A phenylalanine on a helix sits at the heart of this site on CD209 antigen-like protein E from Notothenioidei, where two CDR loops of a nanobody (VHH) meet it. All structures and outcomes here are computed, with a model's assessment of the interface standing in for measurement.

Target sequence: MFGSSCYFFSTQRRSWDDGRRDCEKRGADLVIIDSRQEQAFLTGFSPAAWVGMTDREREGTWVWVDGTPVNRQSLLWAPGQPDDSLGGEDCGDLRTMTQFLGLNDVNCIVRLQWICEKSLTEL

Starting nanobody: QVQLQESGGGLVQAGSSLRLACAATGSISGIRLYGWYRQAPGKQRGMVAIINSGGLIIYADSVKGRFTISRDNAKNTVYLQMNSLKPEDTATYYCHAAILSEEEGFIGPLQYWGQGTQVTVSS

Predicted complex (target, then binder):
């Protein structure tokens, strides 16, 4: 549920790992997108922004940073994505180009803006 | 504060069309997401259609191809065109908006709901 979260939107561009480390320093982690509503709310922040998913442990098997599997059908992917034919280790980003909009996989060393998330459910 | 006012509901026969409107007033410049949700008696509120500030649109599978969400930025109004209505579309339809507050650091979505408009589809 996106209504119980708050987000930090970076102004810098860094690798996926460096972006994640920044989120951790802020007491958060890279965003986990739980619904199409949350995805739609976050889309448009940046042309491309890191989110908390990767297939680095097992190629083609996408997991969120909390270790839970990505439900590929519950969210919107950019046309033709994910592209598992690239080989190597990939991380997930959220694209906001007119003709390339949705979740995408790209090499984790690319420097992008990123989105951190933490929960408001603990008072 | 954001206020949402729905209109356009009514009683119609199956196969008919209706157009719902949701007028937004107040502090509306930061709205990132509008949506239409519906709730039938005894059911949980479910997403029907959402549109974000960049024009990304997502529909529930049950209405895809029959319903169209759109917005008129000059009037600050979101519409739901409902074609080929079925008895199972009978519900109270709620307008929803989500806005980012203008705070530094971690920011959460503020959510607003209209009072609802009844749509009843007779066979």
């Amino acid at each position: 549920m996106f209504g119980s979260s708050c987000y930090f939107f970076s102004t810098q561009r860094r690798s996926w790992d460096d972006g994640r480390r920044d989120c951790e320093k802020r007491g958060a982690d890279l965003v986990i997108i739980d619904s199409r509503q949350e995805q739609a709310f976050l889309t448009g922040f940046s042309p491309a922004a890191w989110v908390g998913m990767t297939d680095r442990e097992r190629e083609g098997t996408w997991v969120w940073v909390d270790g839970t599997p990505v439900n590929r059908q519950s969210l919107l992917w950019a046309p033709g994505q994910p592209d598992d034919s690239l080989g190597g280790e990939d991380c997930g980003d959220l694209r906001t180009m007119t003709q390339f909009l949705g979740l995408n996989d790209v090499n984790c060393i690319v420097r992008l803006q990123w989105i951190c998330e933490k929960s408001l459910t603990e008072l | 504060q954001v206020q949402l006012q729905e209109s356009g509901g009514g009683l119609v026969q199956a196969g008919s069309s209706l157009r719902l409107a949701c007028a937004a007033t107040g502090s509306i410049s930061g709205i990132r997401l509008y949506g239409w949700y519906r709730q039938a008696p005894g059911k949980q509120r479910g997403m029907v259609a959402i549109i974000n500030s960049g024009g990304l649109i997502i529909y529930a599978d049950s209405v895809k191809g029959r319903f169209t969400i759109s917005r008129d930025n000059a009037k600050n109004t979101v519409y739901l065109q409902m074609n080929s209505l079925k008895p199972e579309d009978t519900a109270t339809y709620y307008c929803h908006a989500a806005i980012l507050s203008e705070e530094e650091g971690f920011i959460g979505p503020l959510q607003y709901w209209g009072q609802g408009t009844q749509v009843t589809v007779s066979s």

Numbering is sequential along each chain, not an antibody scheme. The phenylalanine, target F41, meets CDR1 and CDR3. CDR2 lies against target R36, Q37, A40 and T43, while CDR3 also follows the target strand from C6 to F9. Mutations are all in the binder, and each variant is built on and compared with the reference, the best design so far.

## L56F+A98S

Binder L56 rests against target A40, T43 and L101, and A98 against target F2 and F41. The pair is predicted to be neutral, so the starting design remains the reference. F56 additionally reaches target L76, while S98 only grazes its former partners. The effects may cancel, or both may be small.

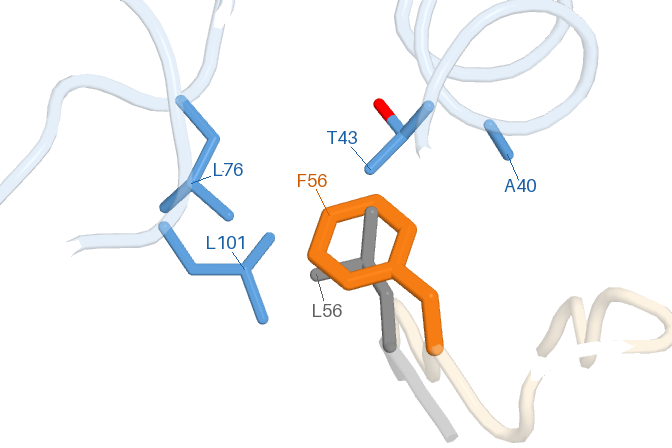
L56F beside target A40, T43, L76 and L101, with the old side chain gray, the new one orange and target residues blue. Here and below, any dashes link polar atoms that lie close in one sampled model; only those that persist from model to model count as bonds in the text.

## R32N+Q111D

Binder R32 lies on target F41 and hydrogen-bonds to the backbone of F41, L42 and T43; Q111 touches target F2. The variant ranks far worse. The model cannot place it reliably, leaving no contacts to show which mutation is responsible.

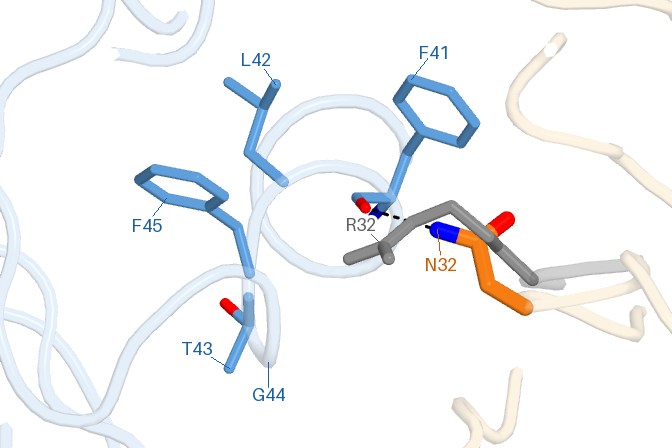
R32N beside target residues F41 to F45.

## H96W+G105L

In CDR3, H96 has no consistent partner and G105 brushes target Y7 and F8. By the model, this variant is much less likely to bind. No dependable complex emerges. Both mutations add bulk that could disturb the loop, but their effects cannot be separated.

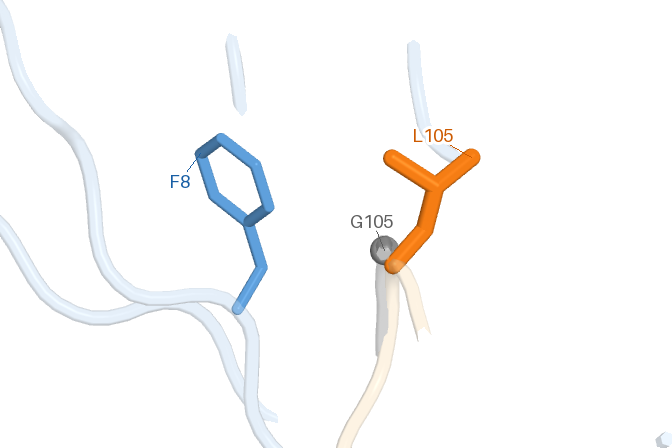
G105L next to target F8.

## R32F+I58Q

Binder R32 bonds to the target backbone from F41 to T43, and I58 leans on target R36. The modelled interface deteriorates sharply. F32 meets target F41 and F45 but cannot form those hydrogen bonds, Q58 stays on R36, and binder L33 loses F41. Aromatic contact may be a poor substitute for the polar link, although Q58 could share the blame.

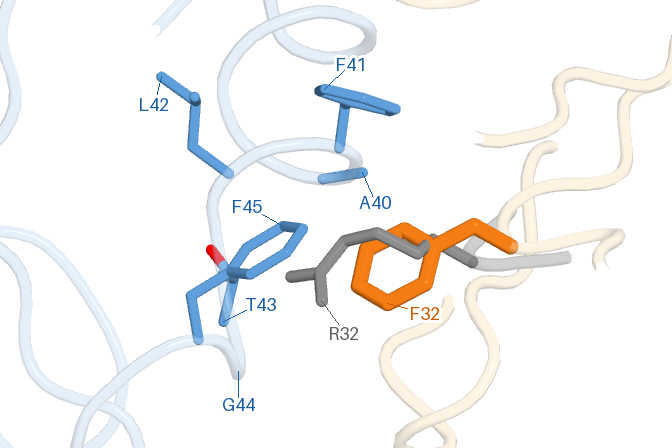
R32F beside target residues A40 to F45.

## I58D+L100A

Binder I58 contacts target R36, and L100 sits against target F9 and F41. The pair is predicted to be beneficial and becomes the reference. D58 forms a salt bridge with R36 and touches target L76. A100 makes little contact, but binder I107 gains target F41 and F45. Charge pairing and extra room for I107 are both plausible causes.

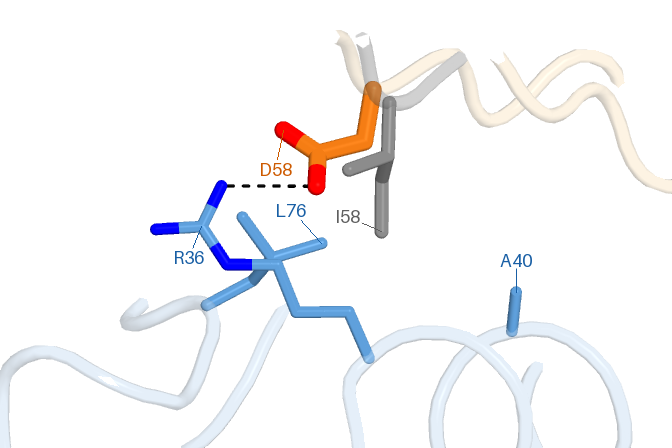
I58D with target R36, A40 and L76.

## L33P+I107N

Binder L33 touches target Q37, A40 and F41; I107 pairs its backbone with target Y7 and covers F9, F41 and F45. The variant comes out far behind in the prediction, with no reliable placement. Proline may distort CDR1, and polar asparagine probably suits the aromatic patch poorly.

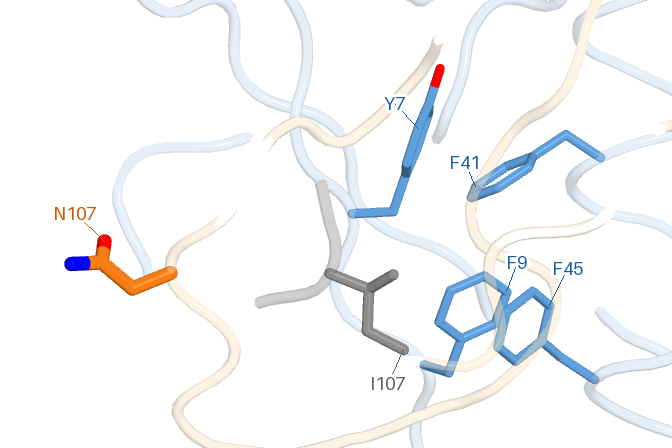
I107N, overlaid on the reference pose, with target Y7, F9, F41 and F45.

## I28T+L56N

Binder I28 makes no lasting contact, and L56 touches target T43 and L101. The variant ranks about level, and the reference stands. N56 keeps only L101, T28 stays unengaged, and framework Y37 gains a hydrogen bond to target Q37. Neither mutated position seems to need a hydrophobic side chain.

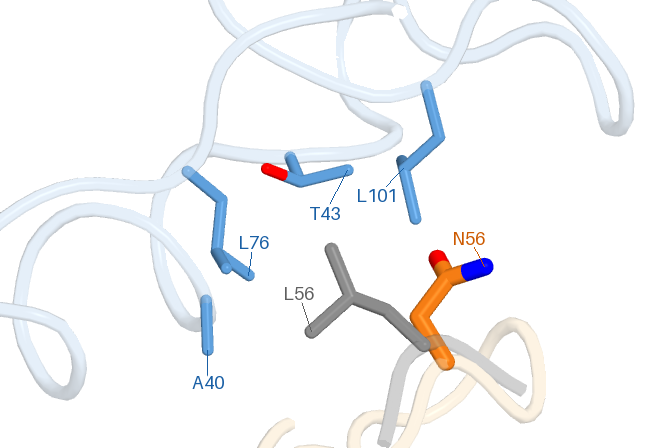
L56N near target A40, T43, L76 and L101.

## I99V+A100W

Binder I99 and A100 both skim target F41, and A100 also skims F45. The pair is predicted to be strongly deleterious. V99 changes little in contact, whereas W100 covers target F9, F41 and F45. Binder I107 loses F41 and F45, and R32 loses F45, suggesting that tryptophan displaces its neighbours.

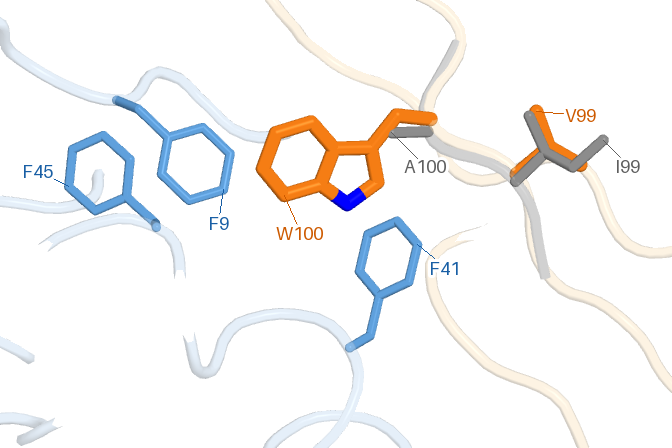
I99V+A100W with target F9, F41 and F45.

## R32Y+F106I

Binder R32 bonds to the backbone of target F41 and T43, while F106 lies across target C6, Y7, F8 and K118. This variant ranks much worse. Y32 keeps the T43 bond but not the F41 bond, and I106 retains only C6. Isoleucine probably cannot cover the strand as a flat ring does, though either loss could matter.

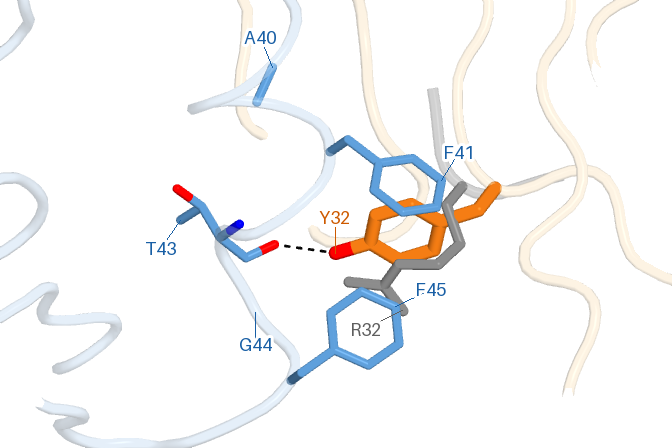
R32Y beside target A40, F41, T43, G44 and F45.

## A100L+I107D

Binder A100 lightly touches target F41 and F45, both of which I107 contacts along with F9. The modelled interface deteriorates. D107 keeps the backbone bond to target Y7 but leaves all three rings, while L100 reaches F9 and F41. A carboxylate likely fits this nonpolar surface badly, and leucine does not rescue it.

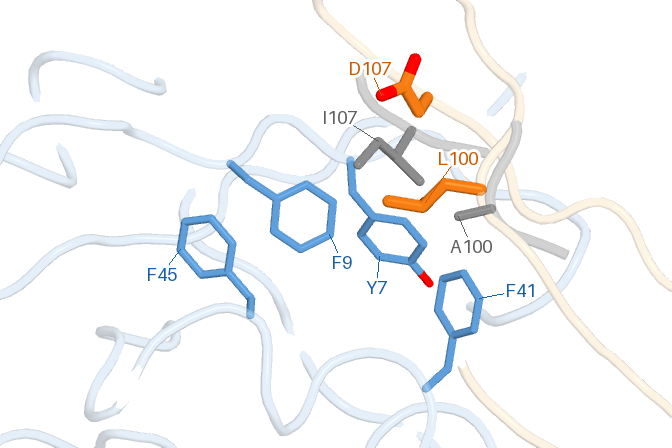
A100L+I107D with target Y7, F9, F41 and F45.

## N52D+I107V

Binder N52 hydrogen-bonds to the backbone of target A40 and T43, and I107 spans the phenylalanine patch. The model finds this variant less likely to bind. D52 stays close but loses the bonds, presumably because aspartate cannot donate to backbone carbonyls. The shorter V107 misses target F41, which may add to the cost.

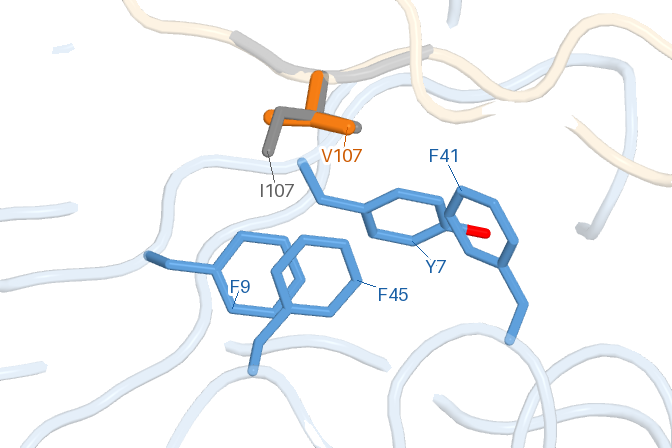
I107V with target Y7, F9, F41 and F45.

## I50L+G105I

Binder I50 sits on target R36 and Q37, and G105 grazes target Y7 and F8. The variant falls far behind in the prediction. L50 loses Q37, I105 meets F8, and binder I107 comes off target F41. The binder may shift on the helix, but these modest changes do not fully explain so large a drop.

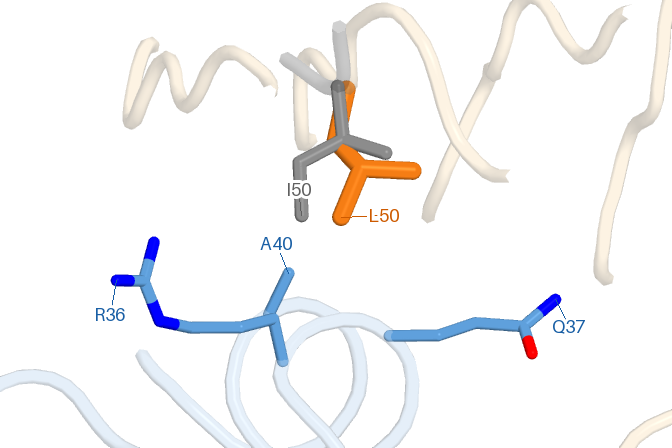
I50L beside target R36, Q37 and A40.

## L56T+A100W

Binder L56 contacts target T43 and L101, and A100 just reaches target F41 and F45. The modelled interface deteriorates greatly. T56 keeps L101, and W100 again occupies the patch as binder I107 loses F41 and F45. Since other changes at 56 are tolerated, crowding by tryptophan is the likelier cause.

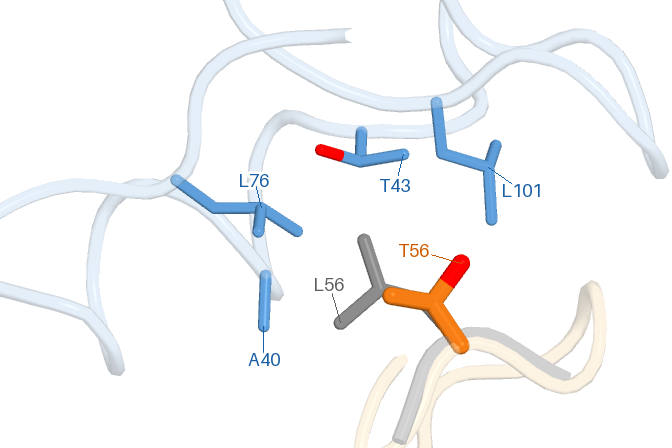
L56T near target A40, T43, L76 and L101.

## R32N+G108L

Binder R32 touches target F41 and F45 and bonds to the F41 and T43 backbone; G108 brushes target S5 and C6. The variant comes out ahead in the prediction and is the new reference. N32 keeps the contact and bond with F41, L108 reaches target L120, and binder Y37 bonds to target Q37. The added nonpolar contact may help, though neither mutation is isolated. The earlier result for R32N+Q111D now points toward Q111D or the different background.

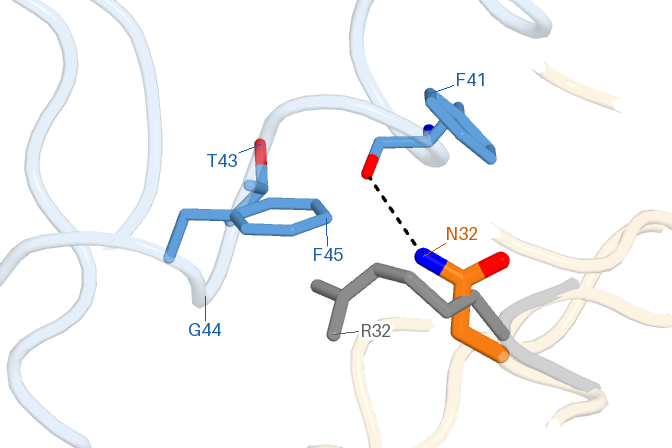
R32N beside target F41, T43, G44 and F45.

## D58T+A100L

Binder D58 pairs with target R36 and touches L76, and A100 now rests on target F41 and F45. The variant ranks worse. T58 loses the salt bridge and L76. L100 contacts both rings, but binder N32 loses its F41 bond and I107 leaves F45. Lost charge pairing and crowding may both contribute.

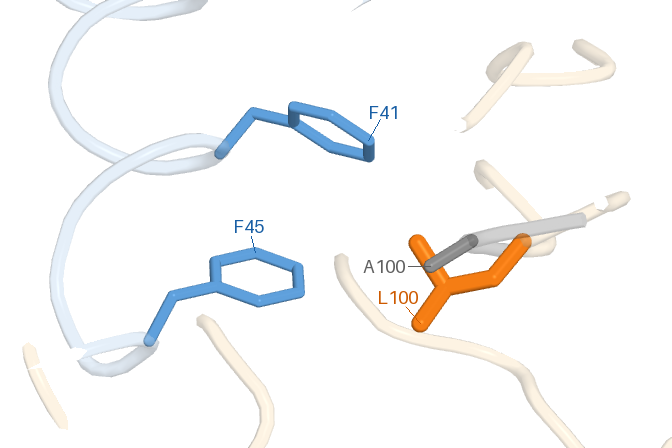
A100L with target F41 and F45.

## L33V+L108K

Binder L33 lies on target A40 and F41, and L108 on target L120. The predicted effect is neutral, and the reference is kept. V33 makes fainter contact, binder I107 loses target F45, and K108 still meets L120, probably through the nonpolar stem of lysine.

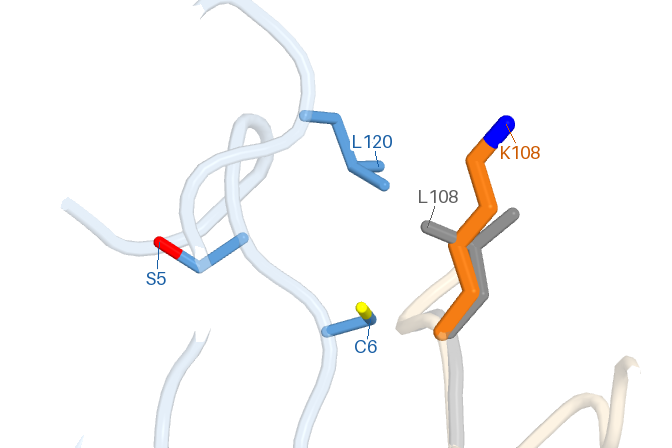
L108K near target S5, C6 and L120.

## D58Y+G105F

Binder D58 holds the salt bridge to target R36, and G105 skims target Y7 and F8. The pair is predicted to be highly deleterious, and the model settles on no trustworthy arrangement. Tyrosine removes the charge and adds bulk, a plausible cause that cannot be separated from G105F.

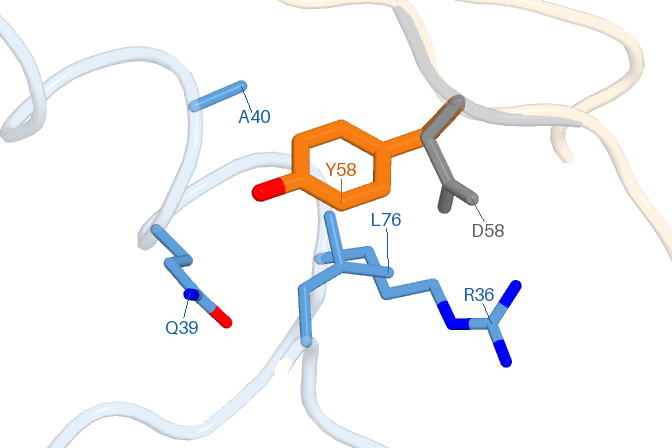
D58Y, overlaid on the reference pose, with target R36, Q39, A40 and L76.

## G105Y+L108I

Binder G105 sits at the edge of target Y7 and F8, and L108 touches target L120. The variant ranks about the same and is not carried forward. Y105 remains peripheral, I108 keeps L120, and binder I107 loses target F45. Position 105 can evidently take a large residue, which casts suspicion on its earlier companions H96W, I50L and D58Y.

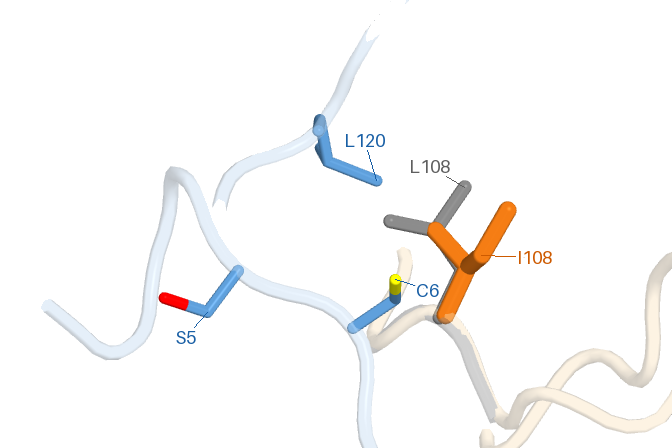
L108I near target S5, C6 and L120.

## What the target wants

The best design overall is R32N+I58D+L100A+G108L. It ranks far better than the start, and its interface is predicted with confidence.

Final nanobody: QVQLQESGGGLVQAGSSLRLACAATGSISGINLYGWYRQAPGKQRGMVAIINSGGLIDYADSVKGRFTISRDNAKNTVYLQMNSLKPEDTATYYCHAAIASEEEGFILPLQYWGQGTQVTVSS

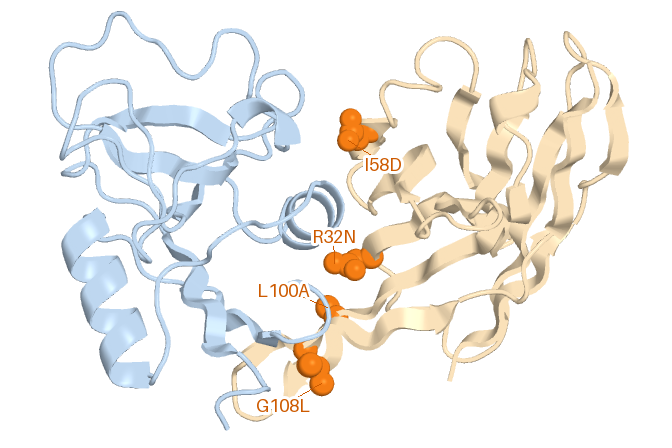
The whole final complex, with the target pale blue, the binder pale orange and side chains that differ from the start as orange spheres.

The predictions favor covering target F9, F41 and F45 with isoleucine at binder 107, whose backbone pairs with target Y7, and leaving it room with alanine at 100. They also favor an aromatic ring at 106 along the strand, aspartate at 58 opposite target R36, and hydrogen-bond donors such as asparagine at 32 and 52 for the backbone at the helix end. Leucine, isoleucine or lysine at 108 can reach target L120, and position 56 appears permissive.

The changes to avoid are bulk at binder 100, polar residues at 107, aromatics at 32 and loss of the charge at 58. Binder I50, H96 and Q111 are safest retained, the last two hydrogen-bonding to target Q37 in the final model. Because every variant carries two mutations, these single-position preferences remain inferences.